# A minibinder against a Bacillaceae spore coat protein

A phenylalanine in a loop, just ahead of a short strand, is the landmark of this site on a spore coat protein from Bacillaceae. The binder is a 65-residue minibinder. All structures and binding effects described here are computed, and none has been measured.

Target: MNKELFSVFVGKGVRIGRGGHESKEGLLLGAFGTHIALFTETDGVIYFPYSHVKSLTSFAKGKLSYDEMFNTIELLPNENFVDLLNSQCRQWVKINRGGHDKIEGILLDANHEYVEISLNDELVYIATYHIKSVSFGEKFEVYERSNTTSQTLRRRK

Starting binder: MDTFKGEIAKEELGHILEEAQELLAEFLRENPDRFDPSSKYEIVMIRSKKIEDNLYRIKITFKPQ

Predicted structure:
Amino acid sequence: MNKELFSVFVGKGVRIGRGGHESKEGLLLGAFGTHIALFTETDGVIYFPYSHVKSLTSFAKGKLSYDEMFNTIELLPNENFVDLLNSQCRQWVKINRGGHDKIEGILLDANHEYVEISLNDELVYIATYHIKSVSFGEKFEVYERSNTTSQTLRRRK
Amino acid sequence: MDTFKGEIAKEELGHILEEAQELLAEFLRENPDRFDPSSKYEIVMIRSKKIEDNLYRIKITFKPQ
């Protein structure tokens, strides 16, 4: 799958995949250099690297319940997937969508080879190429007050 | 980094990135004393919130490239 194909469907309702944990429906918000951004009801904006997208199905926007889904959207328009991950250090991250591949926690570091996640007093290292999808926030709200430095991470629901 | 606010209609939410880019271009043109027009700027975050049934406030955070 590639940027040129997905760019045609920006602004439209699409389904990524056709079953399994990584299959999601939503509003396609963007097609970037390495990944797409799909707004979903359940996980907010999910970012899928093109190499892990198996199929695309397009449908009419009316099929989505946009009013309830779109109270709040947060889009990170990074063109590069590693830059996207690095922009979200110290934020809650959900890597993959289910099964044994799913990991959630606080993102500590990301680079070309791996990401480091803090979860339940463990440090988890995940090969970056293994990331089928990523989303940020939701389980705990990480508070940021200003454009100035240094915030204590806070968990709230 | 700098942040400003704009508004978009519900039907434009699917094109929120394009709308944000247009709003940024307008904001930069309206603030020539604050932002060098020969510089390039990139959006780092777009956040929207519904304020009425068909109207959304968007906050756009941007920085120099």
């Amino acid at each position: 799958m590639n940027k040129e194909l997905f760019s045609v469907f920006v602004g439209k309702g699409v389904r990524i995949g056709r079953g399994g944990h990584e299959s999601k429906e939503g509003l396609l918000l963007g097609a970037f250099g390495t990944h797409i951004a799909l707004f979903t009801e359940t996980d907010g904006v999910i970012y899928f690297p093109y190499s892990h997208v198996k199929s695309l199905t397009s449908f009419a926007k009316g099929k989505l319940s946009y009013d309830e889904m779109f109270n709040t959207i947060e889009l990170l328009p990074n063109e590069n997937f590693v830059d996207l991950l690095n922009s979200q250090c110290r934020q809650w991250v959900k890597i993959n969508r289910g099964g044994h591949d799913k990991i959630e926690g606080i993102l500590l570091d990301a680079n070309h080879e791996y990401v480091e996640i803090s979860l339940n007093d463990e440090l988890v290292y995940i090969a970056t190429y293994h990331i089928k999808s990523v989303s940020f926030g939701e389980k705990f709200e990480v508070y940021e007050r200003s454009n100035t430095t240094s915030q204590t991470l806070r968990r709230r629901k | 980094m700098d942040t400003f606010k704009g508004e978009i209609a519900k039907e434009e939410l699917g094109h929120i990135l394009e709308e944000a880019q247009e709003l940024l271009a307008e904001f930069l043109r309206e603030n020539p004393d604050r932002f060098d027009p020969s510089s390039k700027y990139e959006i780092v975050m777009i956040r929207s919130k519904k304020i009425e049934d068909n109207l959304y406030r968007i906050k756009i955070t941007f920085k120099p490239q």

That phenylalanine is target F70, and binder L13 and Y56 rest against it. The binder's second strand runs alongside, with I46, S48 and K50 making backbone hydrogen bonds to target L75, I73 and N71. Binder G14 bonds to the backbone of target G11, and binder L17 meets target F32. Each mutant is compared with the reference, meaning the best design so far.

## The paired strand and the neighboring loop

The first mutant combines H15I, V44M and I46Y, and is predicted to bind far more weakly. In the reference, loop residue H15 lies against target G11, V44 grazes target L76 and P77, and I46 sits on target L75. The mutant cannot be placed reliably, so its contacts are unknown. Tyrosine may be too bulky at 46, but any of the changes could be responsible, and none is kept.

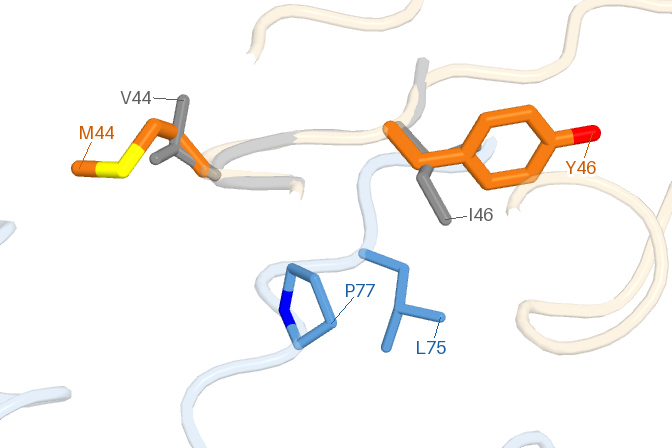
I46Y and V44M, laid onto the earlier pose near target L75 and P77, with old side chains gray, new ones orange and target residues blue. In every panel, a dashed line is a polar contact in that particular model; some don't hold up in repeat predictions, and the text doesn't count them.

With E12D, L13I and S48L, predicted affinity rises. L48 keeps the backbone bond to target I73 and adds side-chain packing there, a plausible benefit of pairing two aliphatic residues. In the loop, residue 13 leaves target F70 to brush target L27, L29 and I73, while D12 just reaches target R156. No single change can take the credit, and all three enter the new reference.

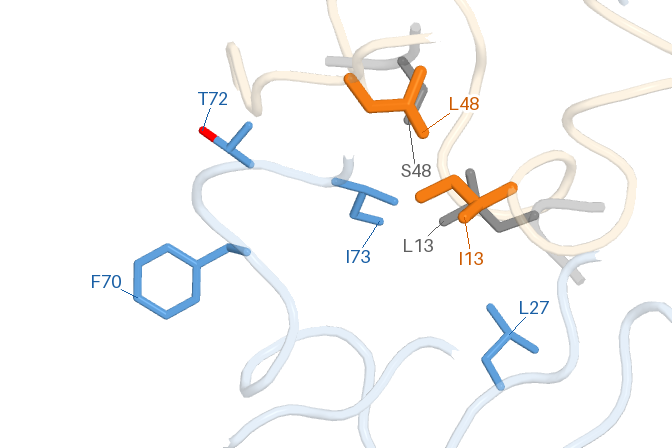
S48L and L13I with target L27, F70, T72 and I73.

## The helix, the strand and the target's tail

L23F, in the binder's helix, is predicted to be neutral. Both side chains lie against target L153, which seems to accept either hydrophobic shape. A salt bridge from binder K10 to target D67 disappears, and the reference keeps leucine.

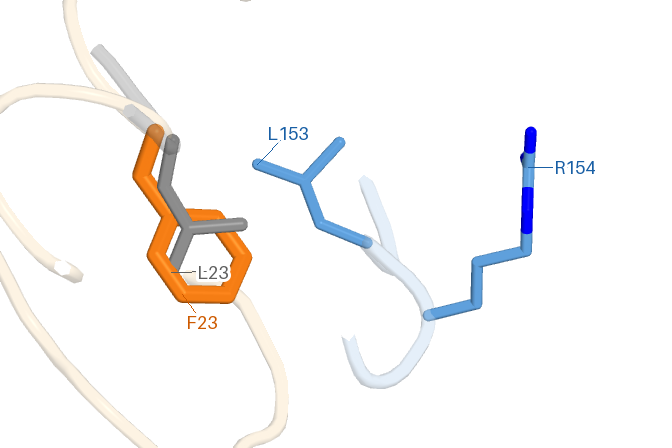
L23F beside target L153 and R154.

I46F is predicted to impair binding. Phenylalanine retains both the backbone bond and the packing with target L75, so the local contacts do not explain the result. Elsewhere, binder K5 and E7 gain backbone bonds to the target's C-terminal tail and binder L17 reaches target L75, but binder I16 leaves target L29 and the K10 bridge is lost. Perhaps the ring fits only by disturbing its surroundings. Isoleucine stays.

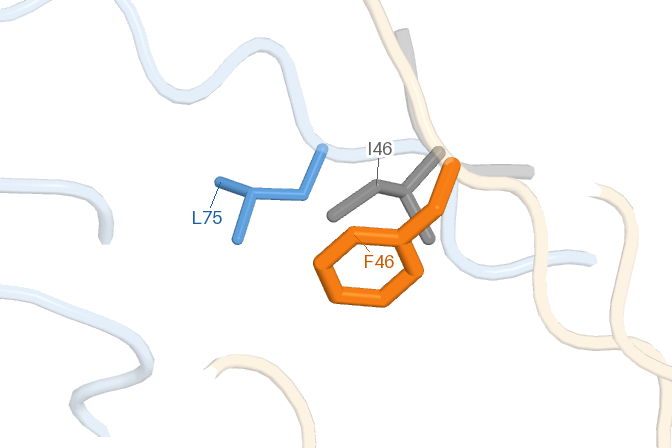
I46F against target L75.

The mutant carrying D2Y, M45F and I46E is far inferior by the score. Residue 2 loses its hydrogen bond to target N147, residue 45 comes off target E74 and L76, and E46 no longer holds target L75. The binder shifts and loses other contacts, including the bond from its G14 to target G11. A carboxylate is probably a poor neighbor for that leucine, though its effect is not isolated. All three changes are discarded.

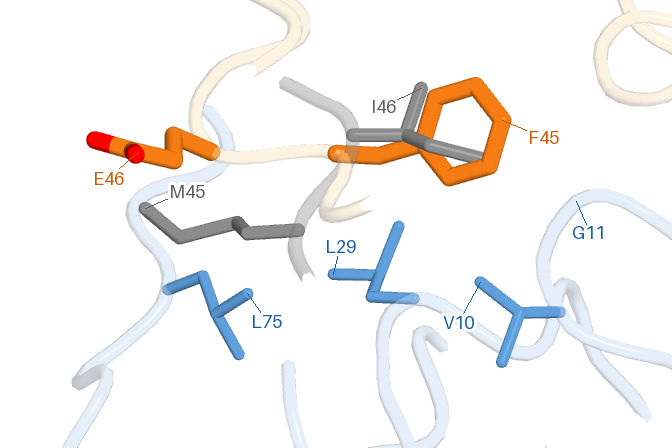
M45F and I46E, with the old binder laid onto the new pose, near target V10, G11, L29 and L75.

R34N leaves predicted affinity about where it was. The shorter loop side chain gives up a hydrogen bond to target T149, while binder K5 gains a backbone bond to target L153. The lost bond may be worth little, or the new one may offset it. Arginine is retained.

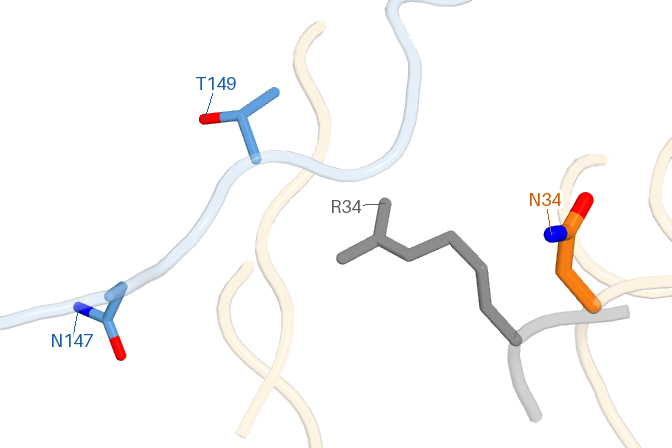
R34N near target N147 and T149.

E30S, on the helix, is also predicted to be neutral. Glutamate only skims target L153 and serine has no lasting contact, so there seems little to lose. The reference stands.

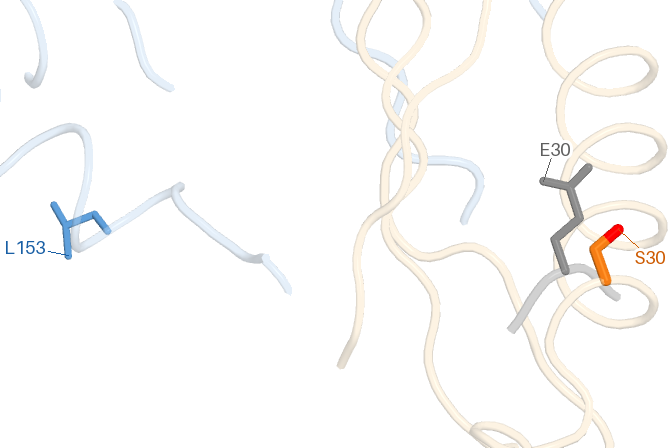
E30S near target L153.

M45R is predicted to improve binding. Like methionine, arginine at this strand position lies across target E74 and L76, but it also forms a salt bridge with target E144. Its aliphatic stem apparently does the old job while its charged tip suits the acidic surroundings. This single change is carried into the new reference.

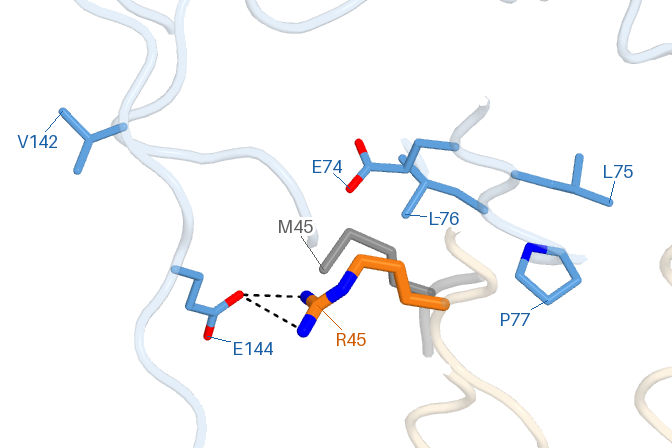
M45R among target E74, L75, L76, P77, V142 and E144.

## The first strand and the loop after it

Together, K5I, I13L and L48S make no appreciable difference to predicted binding. Residue 5 trades packing on target Q151 for a backbone bond to target L153, and L13 returns to target F70. S48 keeps the strand pairing and replaces its packing on target I73 with a hydrogen bond to that residue's backbone. Binder T3 and F4 also settle against the tail. I13 and L48 therefore seem dispensable in this setting, though both remain in the reference.

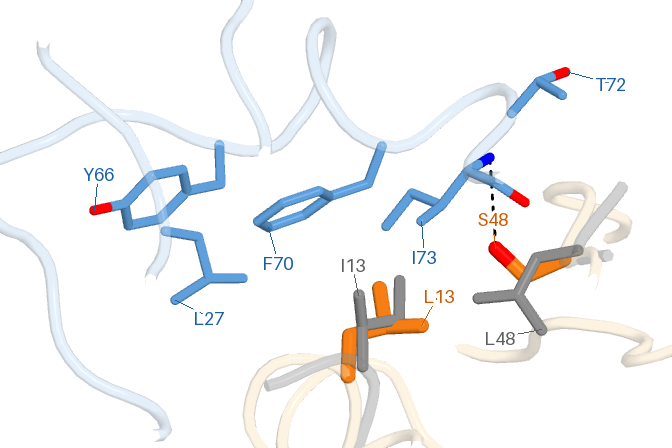
L48S and I13L with target L27, Y66, F70, T72 and I73.

Predicted affinity falls with A9T, I13L and H15N. T9 lightly touches target R156 and K157, L13 again meets target F70, and N15 loses histidine's faint contact with target V10 and G11. Next door, binder G14 loses its backbone bond to target G11. That disturbance may outweigh the new packing of binder F4, L23 and F27 against the tail. The mutant is set aside.

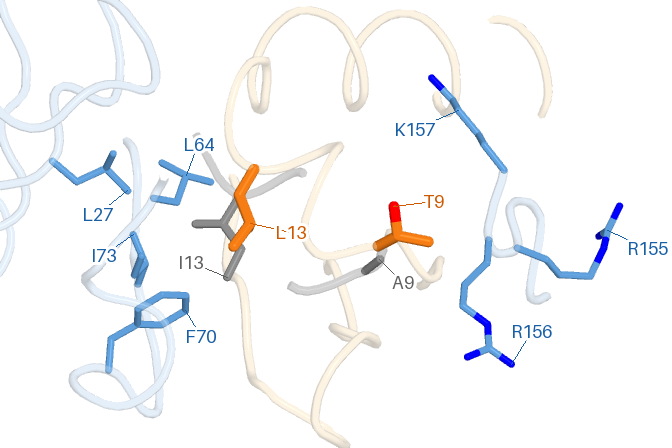
I13L and A9T with target L27, F70, I73, R156 and K157.

K5A, E26R and R34K are predicted to be neutral as a set. A5 exchanges contact with target Q151 for a backbone bond to target L153. The charge reversal at helix position 26 removes a salt bridge with target R154, leaving the new arginine against target L153, and K34 scarcely reaches target T149. New tail contacts from binder F4, E7 and L23 may compensate. The reference is unchanged.

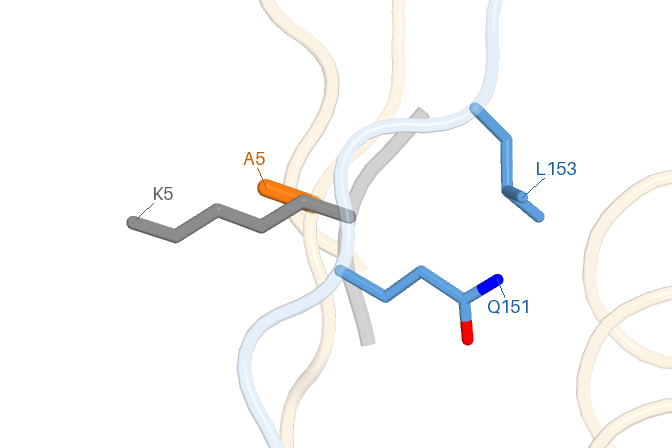
K5A beside target Q151 and L153.

K5I alone is level with the reference by the score and is not adopted. Lysine's packing on target Q151 goes and nothing steady replaces it, which suggests that this contact contributes little.

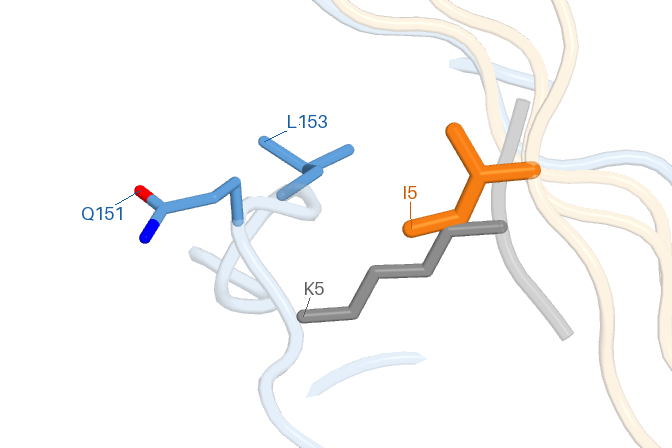
K5I beside target Q151 and L153.

## Charged side chains around the interface

R47M, in the second strand, has essentially no predicted effect. A salt bridge with target E74 becomes simple packing against the same residue, so a long neutral side chain seems to serve about as well. The reference keeps R47.

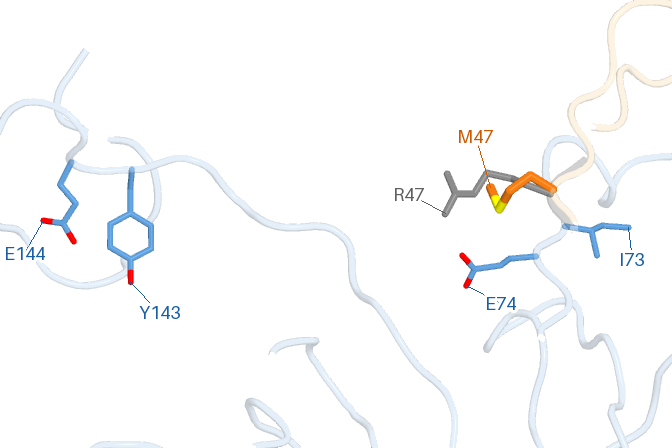
R47M with target I73, E74, Y143 and E144.

The helix mutant E22Y is predicted to bind about as tightly as the reference. Its salt bridge to target R156 is gone, the pose moves, and binder H15 comes to rest on target G11. The bridge looks expendable, but tyrosine finds no partner and is not kept.

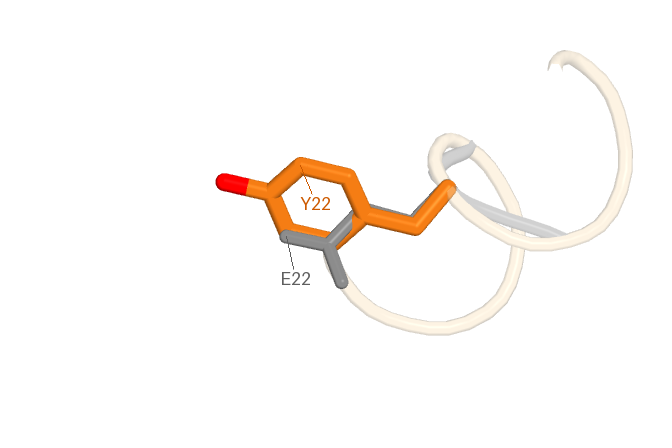
E22Y, with the old binder laid onto the new pose and no target residue close enough to draw.

Combining K5I, G6R and K59E neither raises nor lowers predicted affinity noticeably. Residues 5 and 6 lose touch with target Q151 and L153, and position 59, in the third strand, has no steady contact either way. The binder shifts and its G14 loses the bond to target G11. Binder I13, H15 and K50 gain packing on target L27, G11 and F70, perhaps in compensation. None of these changes goes forward.

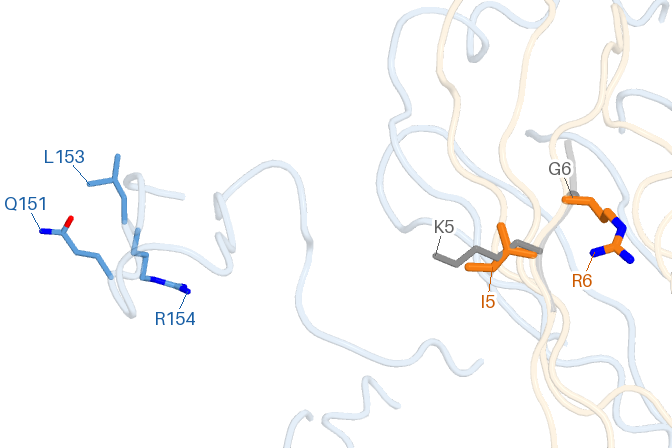
K5I and G6R near target Q151, L153 and R154.

E22K is predicted to be neutral. Again the bridge to target R156 breaks and binder H15 meets target G11. Tolerance of a reversed charge strengthens the inference that E22 matters little, although it stays in the reference.

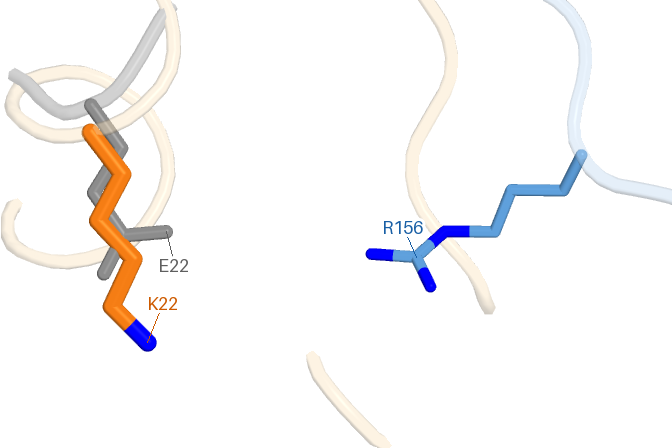
E22K near target R156.

K10G is predicted to be deleterious. In this reference the loop lysine has no steady target contact, and glycine makes none either, so the effect is presumably indirect. The pose shifts, binder G14 loses its bond to target G11, and binder L17 moves from target F32 to L75. Binder I13 and R47 gain packing on target L27 and T72. Glycine may loosen the loop that positions G14 and the start of the helix. Lysine stays.

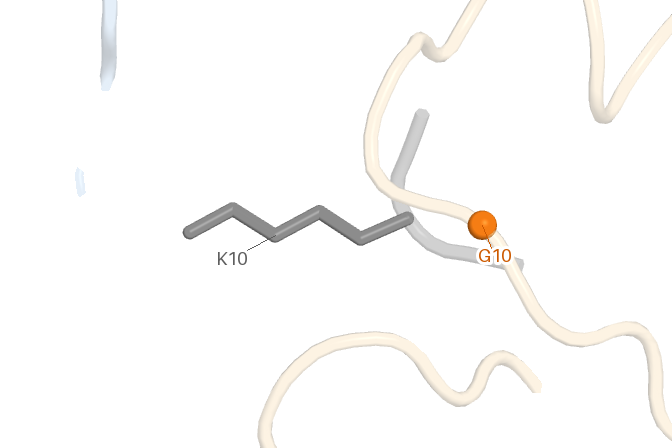
K10G, with the old binder laid onto the new pose and no target residue close enough to draw.

G6R on its own is neither superior nor inferior by the score. A glancing contact between this first-strand position and target L153 is lost and the pose moves, with arginine finding no stable partner. The change is not retained.

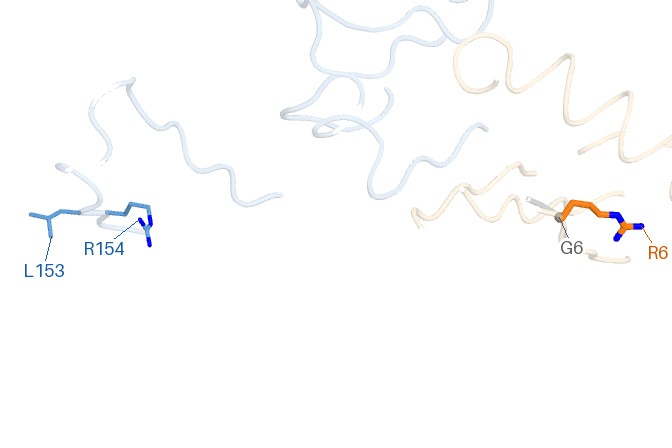
G6R near target L153 and R154.

## The whole interface

The best design carries E12D, L13I, M45R and S48L. It is predicted to bind far more tightly than the starting binder, and its interface is modelled with confidence.

Final binder: MDTFKGEIAKEDIGHILEEAQELLAEFLRENPDRFDPSSKYEIVRIRLKKIEDNLYRIKITFKPQ

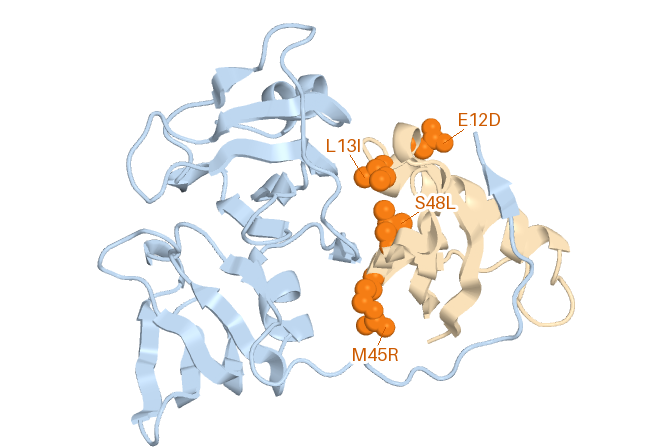
The final complex, with the target pale blue, the binder pale orange and the side chains that differ from the start as orange spheres.

The predictions favor a binder that pairs its backbone at 46, 48 and 50 with target L75, I73 and N71. Isoleucine is preferred at 46: phenylalanine alone lowers predicted affinity, and the mutants containing tyrosine or glutamate fare far worse, albeit with other changes present. Arginine at 45 gives the only isolated gain, apparently by combining packing with a bridge to target E144. Leucine at 48 suits target I73, but its separate benefit is unproven.

The models also favor a loop that holds binder G14 against target G11, followed by aliphatic binder residues at 16 and 17 covering target L29, F32, L75 and P77. The G14 bond is lost in several inferior mutants, though also in a neutral one. Binder positions 5, 6, 22, 23, 30 and 34, near the target's tail, tolerate the replacements tried, as does 47. What the predictions discourage is an aromatic ring, and probably a negative charge, at binder position 46, and glycine at position 10.